Side-chain choices for a minibinder against a DUF4440 domain-containing protein

The surface covered by this binder lies mostly on helices of a DUF4440 domain-containing protein from Actinomycetes. It combines a nonpolar patch of alanine, leucine and methionine with polar and charged side chains, notably arginines and glutamates, some of them in a loop.

Target sequence: MDETLTARMRAYLAAGTAMDLAALEALYDEEFENVRTDEAGQVAVLTKAHFMARFRALAEQGRSVGEGGTEDVRFLSAARHGDQGTVVMYRCEDGVPARYVFVWRWSDGRWSTLVREFTFERDVTPLLRMLAAASRGGGGGAG

Starting minibinder, 64 residues: MSEEERERESERKLREVWTIRIISKLKRKVRVAKKEGDEEFYEDAKKPLRNAKKALRRKRKEGE

A model of the two together, with the target as the first chain:
């Protein structure tokens, strides 16, 4: 287990708990993607802009991404592979186990940015539907 | 429409999408808490749910 990588992961989780939006924005790579897959093999891809919007929505409501705490967080794997580091994280949320995979970029002697996250959900259809609805409104200036 | 205006509109819509998703998750938590008789968790979820619904109503008014 790479301890520098797990230390970086804990700092990232702490920034989320503290709702330190400036720190969060700095640590997400500009090309960051969260790849969400479900039991039917569907895929939803969320960007850095999607994640920052989520954090701002929570902040507006006086809430935090870390309200469930971090006591149930376990790192099952943390390994460096060239210029990237992969973390497999386990947590149990309200009795439901969840696993996450994070990919960090190594540059300039440090774990510089979070490049990718993989999340498994039971069904991403509602999320895909909502994202499509949000995108349709954004392009409508010519009507 | 400037790139800045387009980005602001897109970000507002994304925040609405996230608020809807937050509401959906909170509703599920309230339903499970009722079934399991978890009175403390049930009370802890009610206020966040009301706040999220208020935020959604405000976002929809701002988008009009």
């Amino acid at each position: 287990m790479d301890e520098t990588l797990t230390a970086r992961m804990r700092a990232y989780l702490a920034a989320g708990t503290a709702m330190d939006l400036a720190a969060l924005e700095a640590l997400y790579d500009e090309e960051f993607e969260n790849v969400r897959t479900d039991e039917a093999g569907q895929v939803a891809v969320l960007t850095k802009a999607h994640f920052m919007a989520r954090f701002r929505a929570l902040a507006e409501q006086g809430r935090s991404v870390g309200e469930g705490g971090t006591e149930d967080v376990r790192f099952l794997s943390a390994a460096r592979h060239g210029d990237q580091g992969t973390v497999v994280m386990y947590r149990c949320e309200d009795g439901v186990p969840a696993r996450y995979v994070f990919v960090w970029r190594w540059s300039d002697g440090r774990w510089s940015t979070l490049v990718r996250e993989f999340t498994f959900e039971r069904d991403v259809t509602p999320l895909l539907r909502m994202l499509a609805a949000a995108s349709r409104g954004g392009g409508g200036g010519a009507g | 429409m400037s790139e800045e205006e387009r980005e602001r509109e897109s970000e507002r819509k994304l925040r609405e999408v996230w608020t809807i998703r937050i509401i959906s998750k909170l509703k599920r938590k309230v339903r499970v808490a009722k079934k399991e008789g978890d009175e403390e968790f049930y009370e802890d979820a009610k206020k966040p749910l009301r706040n999220a619904k208020k935020a959604l109503r405000r976002k929809r008014k701002e988008g009009e």

In the starting model, the binder's first helix made most of the contacts, laying L14, V17, W18 and I22 against the target, while its second helix reached target E60 and R63. All structures and outcomes here were computed rather than measured, with each change in binding reflecting how a structure prediction rated that variant's interface.

Trial 1. S10K replaced a serine on the binder's first helix that had no consistent contact with the target. The variant was built from the starting design and was predicted to be the stronger binder, so it became the best design so far. The lysine found no lasting partner either. Elsewhere, binder E11 settled against target R56, binder V17 replaced K13 against target A134, and binder R21 lost both its salt bridge to target E121 and its proximity to the like-charged target R36. The benefit may have been indirect, as these mixed shifts offer no clear explanation.

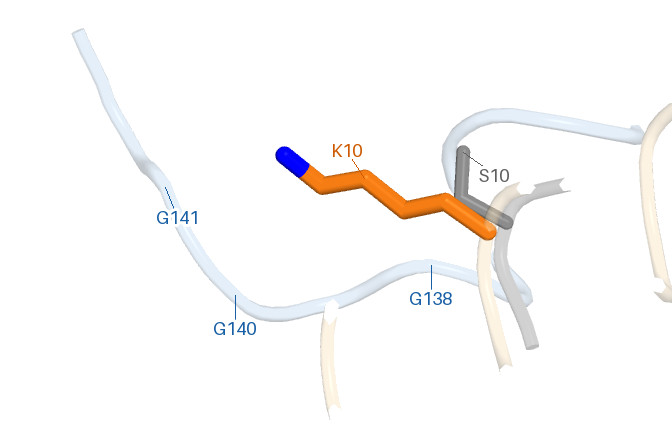
S10K with target G138, G140 and G141, showing the old side chain in gray, the new one in orange and target residues in blue. The close-ups each come from a single predicted structure, whose polar contacts are dashed; some don't hold up in repeat predictions, and the text doesn't count them.

Trial 2. E11N removed the charge from a first-helix glutamate that lay against target A53 and R56 and formed a salt bridge with the latter. Its predicted affinity, set against the best design so far, came out far behind. The variant could not be placed reliably on the target, so its contacts were unknown. Asparagine is shorter and neutral, and probably could not replace the pairing with the arginine.

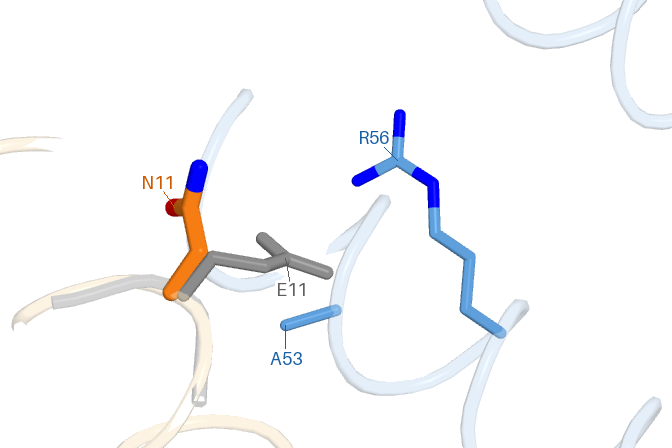
E11N laid onto the earlier design's pose, with target A53 and R56.

Trial 3. L14P put proline in place of a first-helix leucine that rested on target H50 and A53. The calculations indicated that it strongly disfavored complex formation, and the leucine stayed. No dependable bound arrangement emerged. Proline lacks the backbone amide hydrogen that a helix needs, so it likely distorted the main binding helix as well as removing the leucine's packing.

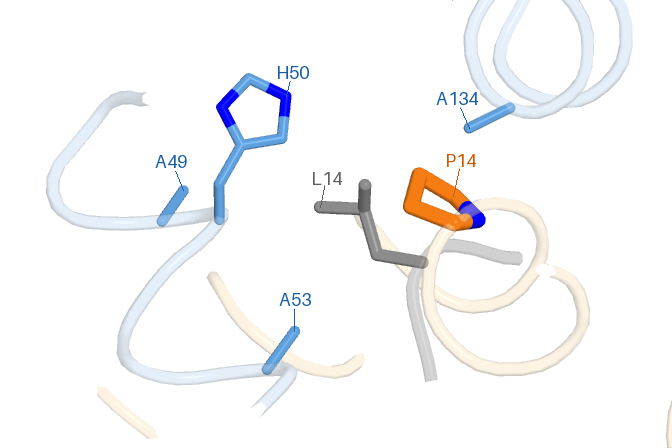
L14P superimposed on the earlier design's pose, with target A49, H50, A53 and A134.

Trial 4. E11R reversed the charge of the binder glutamate that touched target A53 and paired with target R56. Built from the best design so far, the variant was predicted to be a much weaker binder and was dropped. Its position on the target was uncertain. A reasonable inference is that facing one arginine with another turned an attraction into a repulsion.

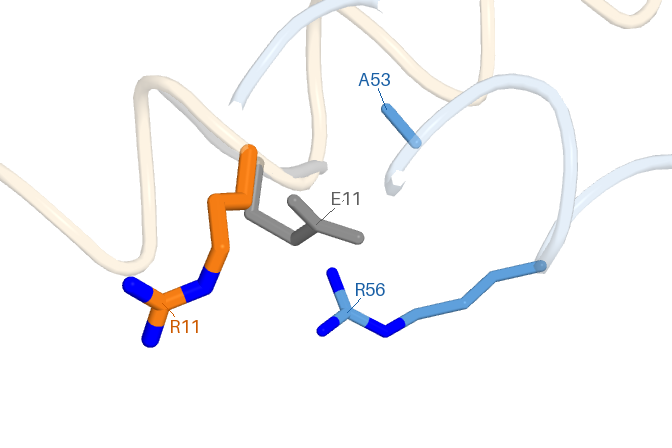
E11R laid onto the earlier design's pose, with target A53 and R56.

Trial 5. L26M exchanged a first-helix leucine lying against target R63 for methionine. Its computed affinity came out about even with the best design so far, and the edit was not carried forward. Methionine leaned on the same arginine, while some contacts shifted elsewhere, including the return of the salt bridge between binder R21 and target E121. The two similarly sized nonpolar side chains apparently did the same job.

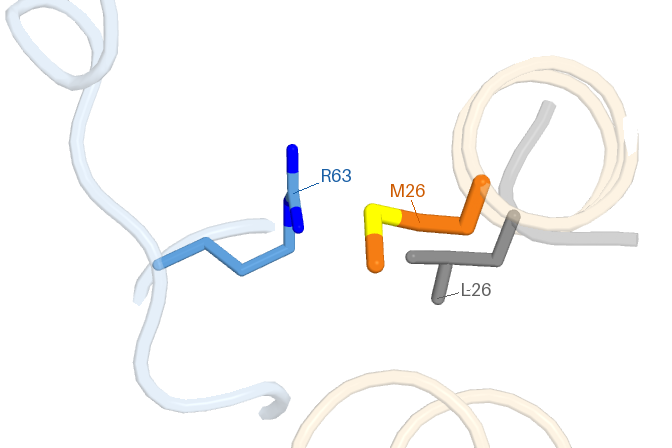
L26M with target R63.

Trial 6. P48K replaced a proline in the binder's second helix that only grazed target R63. The calculations indicated that it strongly favored complex formation, making S10K/P48K the best design so far. The lysine lay against target R63 and formed a salt bridge with target E67, and binder R21 gained contact with target L127. The new charge pair plausibly outweighed the repulsion from the nearby arginine. Removing a proline may also have steadied the helix, and this trial could not separate those effects.

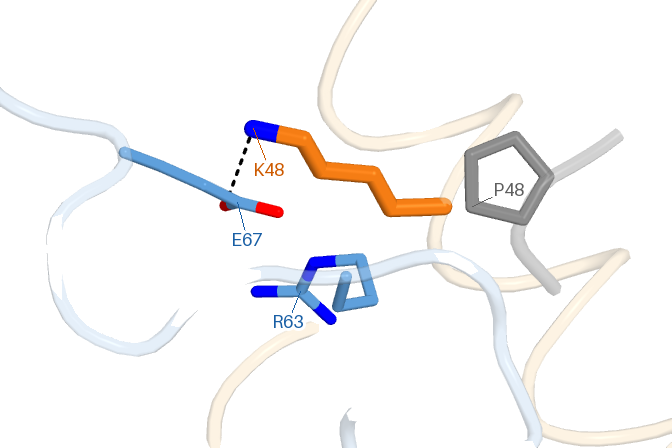
P48K with target R63 and E67.

Trial 7. R15S shortened a first-helix arginine that stretched over target A53 and R56 and made a salt bridge with target E60. This variant of the best design so far was predicted to bind much more weakly and was set aside. Serine only brushed target A53, A57 and E60, and binder K29 came near the like-charged target R63. The position probably needed the arginine's reach, its charge, or both.

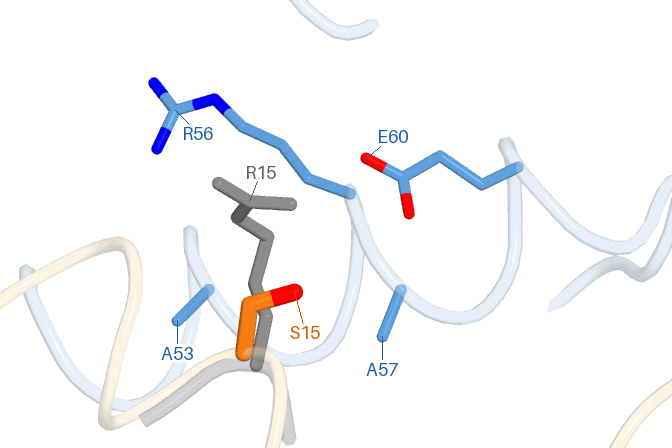
R15S with target A53, R56, A57 and E60.

Trial 8. L14Y introduced an aromatic ring where the binder's leucine sat against target H50 and A53. Its predicted affinity came out behind the best design so far, so leucine was retained. Tyrosine touched target A49, H50 and A134 but no longer A53, and target M130 exchanged its contact with binder W18 for one with binder I20. The larger ring seems to have fitted less well and disturbed the packing around it.

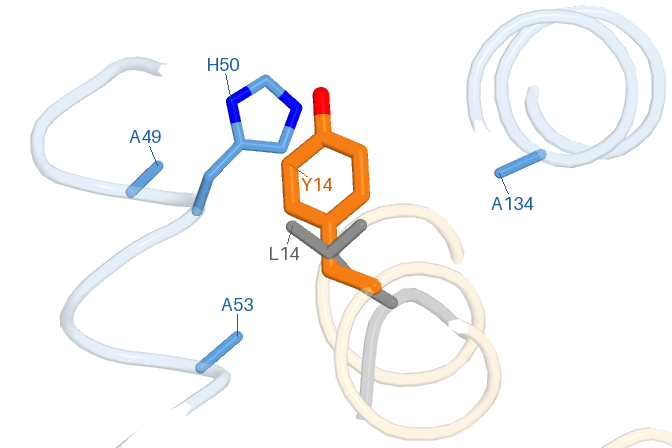
L14Y with target A49, H50, A53 and A134.

Trial 9. W18N replaced the first-helix tryptophan, which nestled against target L46, A53, R54 and M130 and hydrogen-bonded to the backbone of target H50. According to the calculations, it strongly disfavored complex formation, and it was not kept. The prediction gave no trustworthy placement for the binder. A small polar amide presumably could not cover the surface spanned by the indole ring.

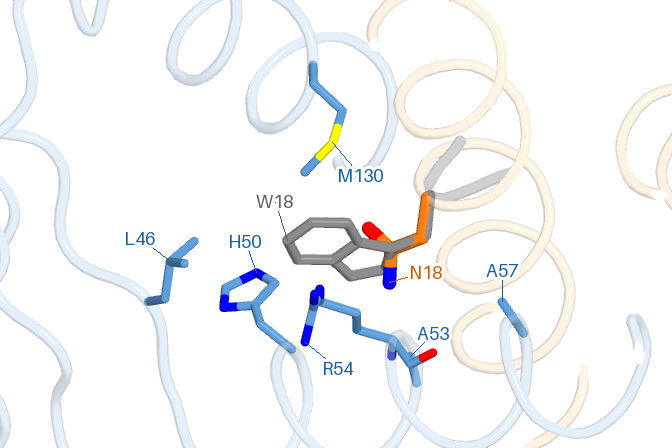
W18N superimposed on the earlier design's pose, with target L46, H50, A53, R54, A57 and M130.

Trial 10. K59I put a branched nonpolar side chain in place of a second-helix lysine that formed a salt bridge with target E60. The variant was predicted to be the stronger binder, and S10K/P48K/K59I became the best design so far. Isoleucine made only glancing contact with target E60, and the like-charged binder E62 now sat near that glutamate. On the first helix, however, binder L14 gained contact with target A49 and binder R15 with target A57. The lysine's charge may have been dispensable because binder R15 and R58 could also pair with target E60, and the gain may have come from better seating of the first helix.

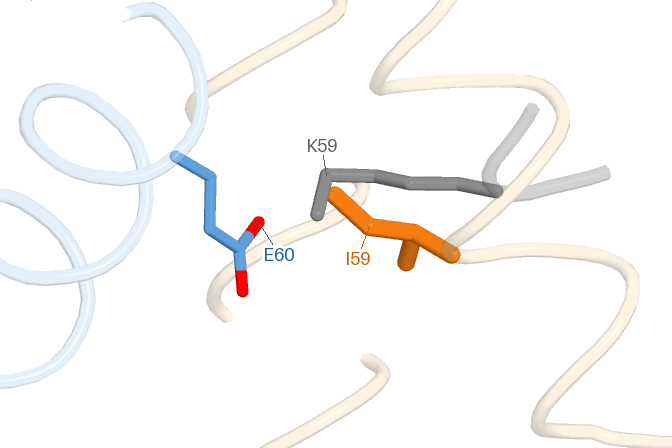
K59I with target E60.

Trial 11. R58N neutralized a second-helix arginine that was also paired with target E60. Set against the best design so far, its modelled affinity came out about even, and arginine stayed. Asparagine had no persistent target contact, and target Q61 touched binder A55 instead of binder I22. This salt bridge appeared to add little, perhaps because binder R15 still engaged the same glutamate.

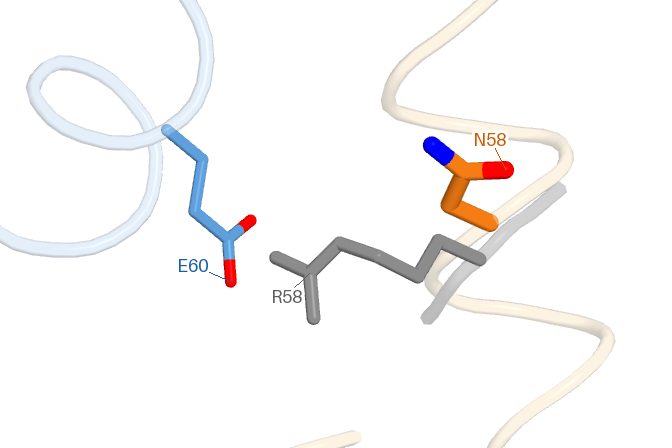
R58N with target E60.

Trial 12. A52T enlarged a second-helix alanine that lightly touched target Q61. The calculations indicated that it strongly disfavored complex formation, and the edit was dropped. The bound arrangement was too uncertain for contacts to explain the result. Threonine branches close to the backbone and suits helices less well than alanine, so crowding or a less stable helix are possible causes.

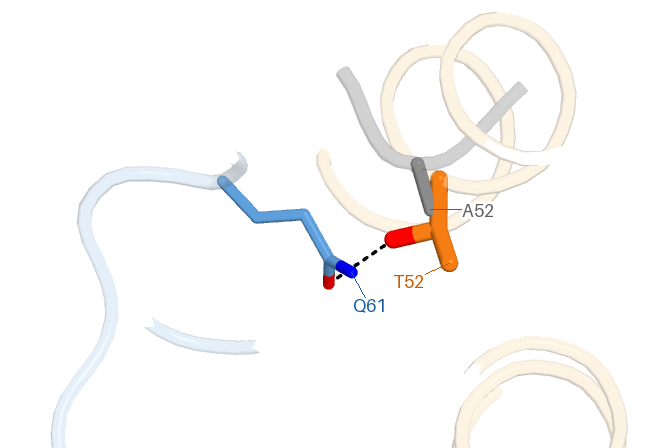
A52T laid onto the earlier design's pose, with target Q61.

Trial 13. E9K reversed the charge of a first-helix glutamate with no regular partner on the target. Built from the best design so far, the variant was predicted to be neither clearly stronger nor weaker, and it was not adopted. The lysine also stayed out of steady contact, and the rest of the interface was unchanged. Charge at this position apparently mattered little.

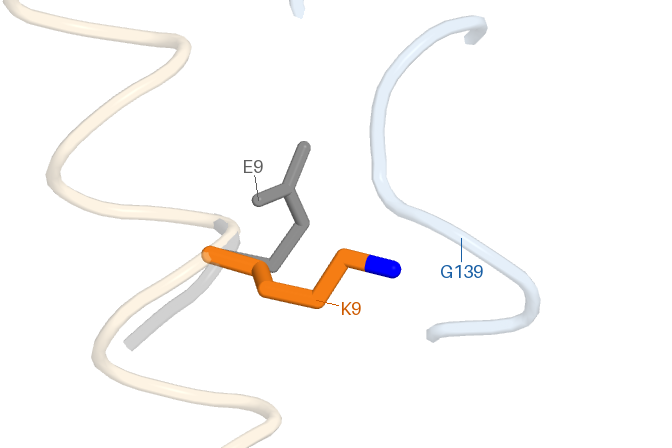
E9K with target G139.

Trial 14. W18E placed an acid where the binder's tryptophan contacted target L46, A53, R54 and M130 and the backbone of H50. Its predicted affinity fell far behind the best design so far, and tryptophan was retained. Glutamate still touched target H50, A53 and R54, but it lost the backbone hydrogen bond and the reach to target L46 and M130. Binder L14, R15 and V17 lost packing too. As with asparagine, the likely problem was the missing ring, and no salt bridge with target R54 appeared in compensation.

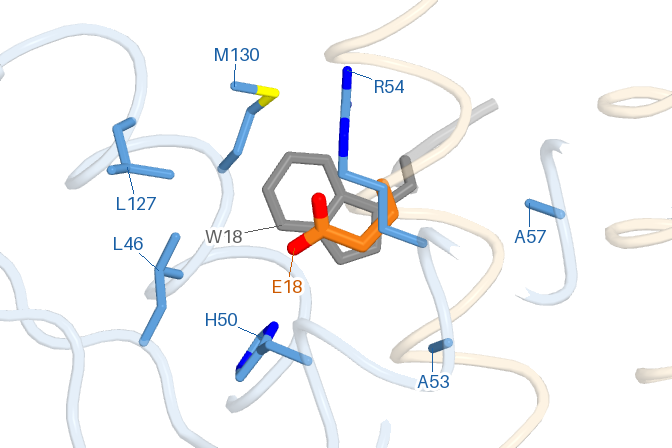
W18E with target L46, H50, A53, R54, A57, L127 and M130.

Trial 15. L14H substituted a polar ring for the binder leucine, which by then rested on target A49, H50 and A53. In the calculations it strongly disfavored complex formation, so it was not carried forward. Histidine touched and hydrogen-bonded to target H50 but gave up the alanines. Binder V17 also lost target A134, and binder W18 lost target M130, although other contacts appeared. The hydrogen bond seemingly could not repay the loss of leucine's nonpolar fit.

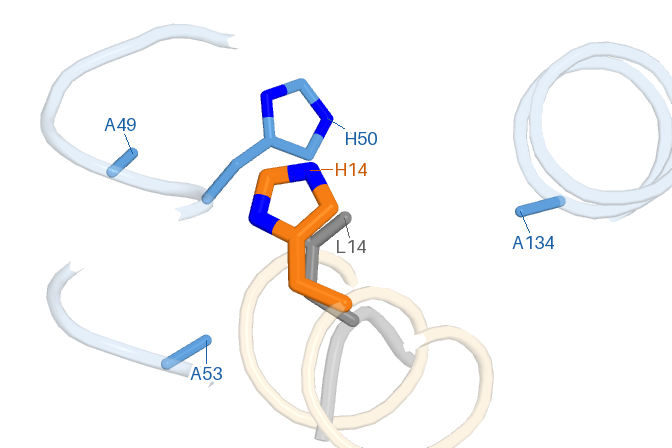
L14H with target A49, H50, A53 and A134.

Trial 16. E11N was tried again, now in the S10K/P48K/K59I design, where the binder glutamate still formed a salt bridge with target R56. The variant was predicted to be weaker than the best design so far and was set aside. Asparagine held no steady contact, and binder R15 lost its packing against target A57. The penalty was milder than in trial 2, possibly because P48K and K59I together helped hold the binder in place, but the missing charge pair again seemed to matter.

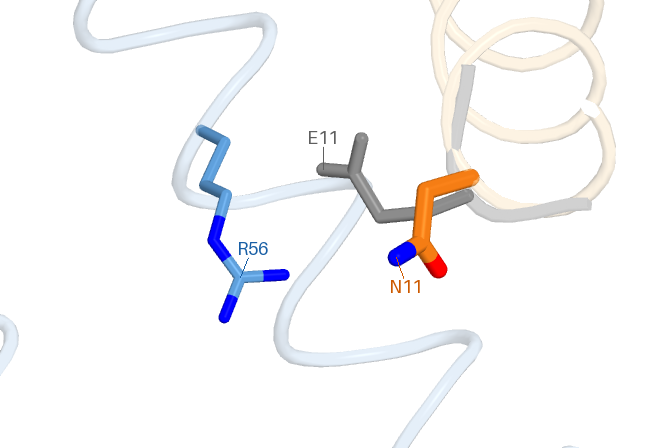
E11N with target R56.

The best design overall was S10K/P48K/K59I. It was predicted to bind far better than the starting design, and its interface was modelled with confidence.

Final sequence: MSEEEREREKERKLREVWTIRIISKLKRKVRVAKKEGDEEFYEDAKKKLRNAKKALRRIRKEGE

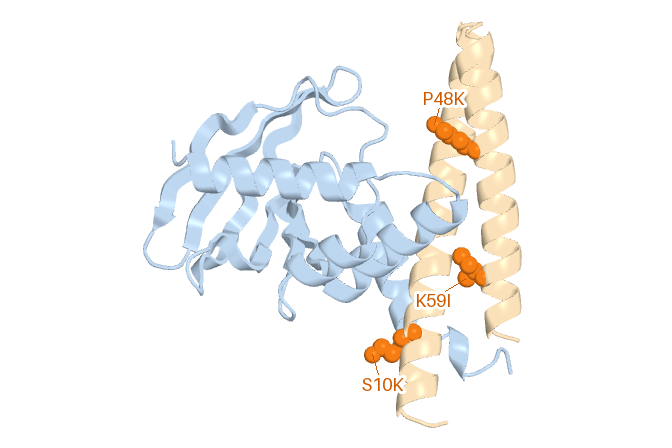
The whole final complex, with the target in pale blue, the binder in pale orange and the S10K/P48K/K59I side chains as orange spheres.

Against this target, the predictions favored an interface carried by binder positions 11, 14, 15 and 18 on the first helix. Position 18 did best with tryptophan, whose large ring spanned target L46 to M130 and hydrogen-bonded to the target backbone. Position 14 favored the medium-sized, aliphatic leucine over tyrosine or histidine against target A49, H50 and A53. Beside this nonpolar core, the preference was for complementary charges, with an acid at binder position 11 facing target R56 and a long basic side chain at 15 facing target E60.

On the binder's second helix, the predictions favored lysine at 48 within reach of target E67, a small alanine at 52, and isoleucine over lysine at 59. Lysine at binder position 10 helped without a direct contact, while the edits tried at 9, 26 and 58 made little difference. The changes to avoid, by these predictions, were proline within the binding helices, polar replacements at 14 or 18, threonine at 52, and any loss of the charge pairs at 11 and 15.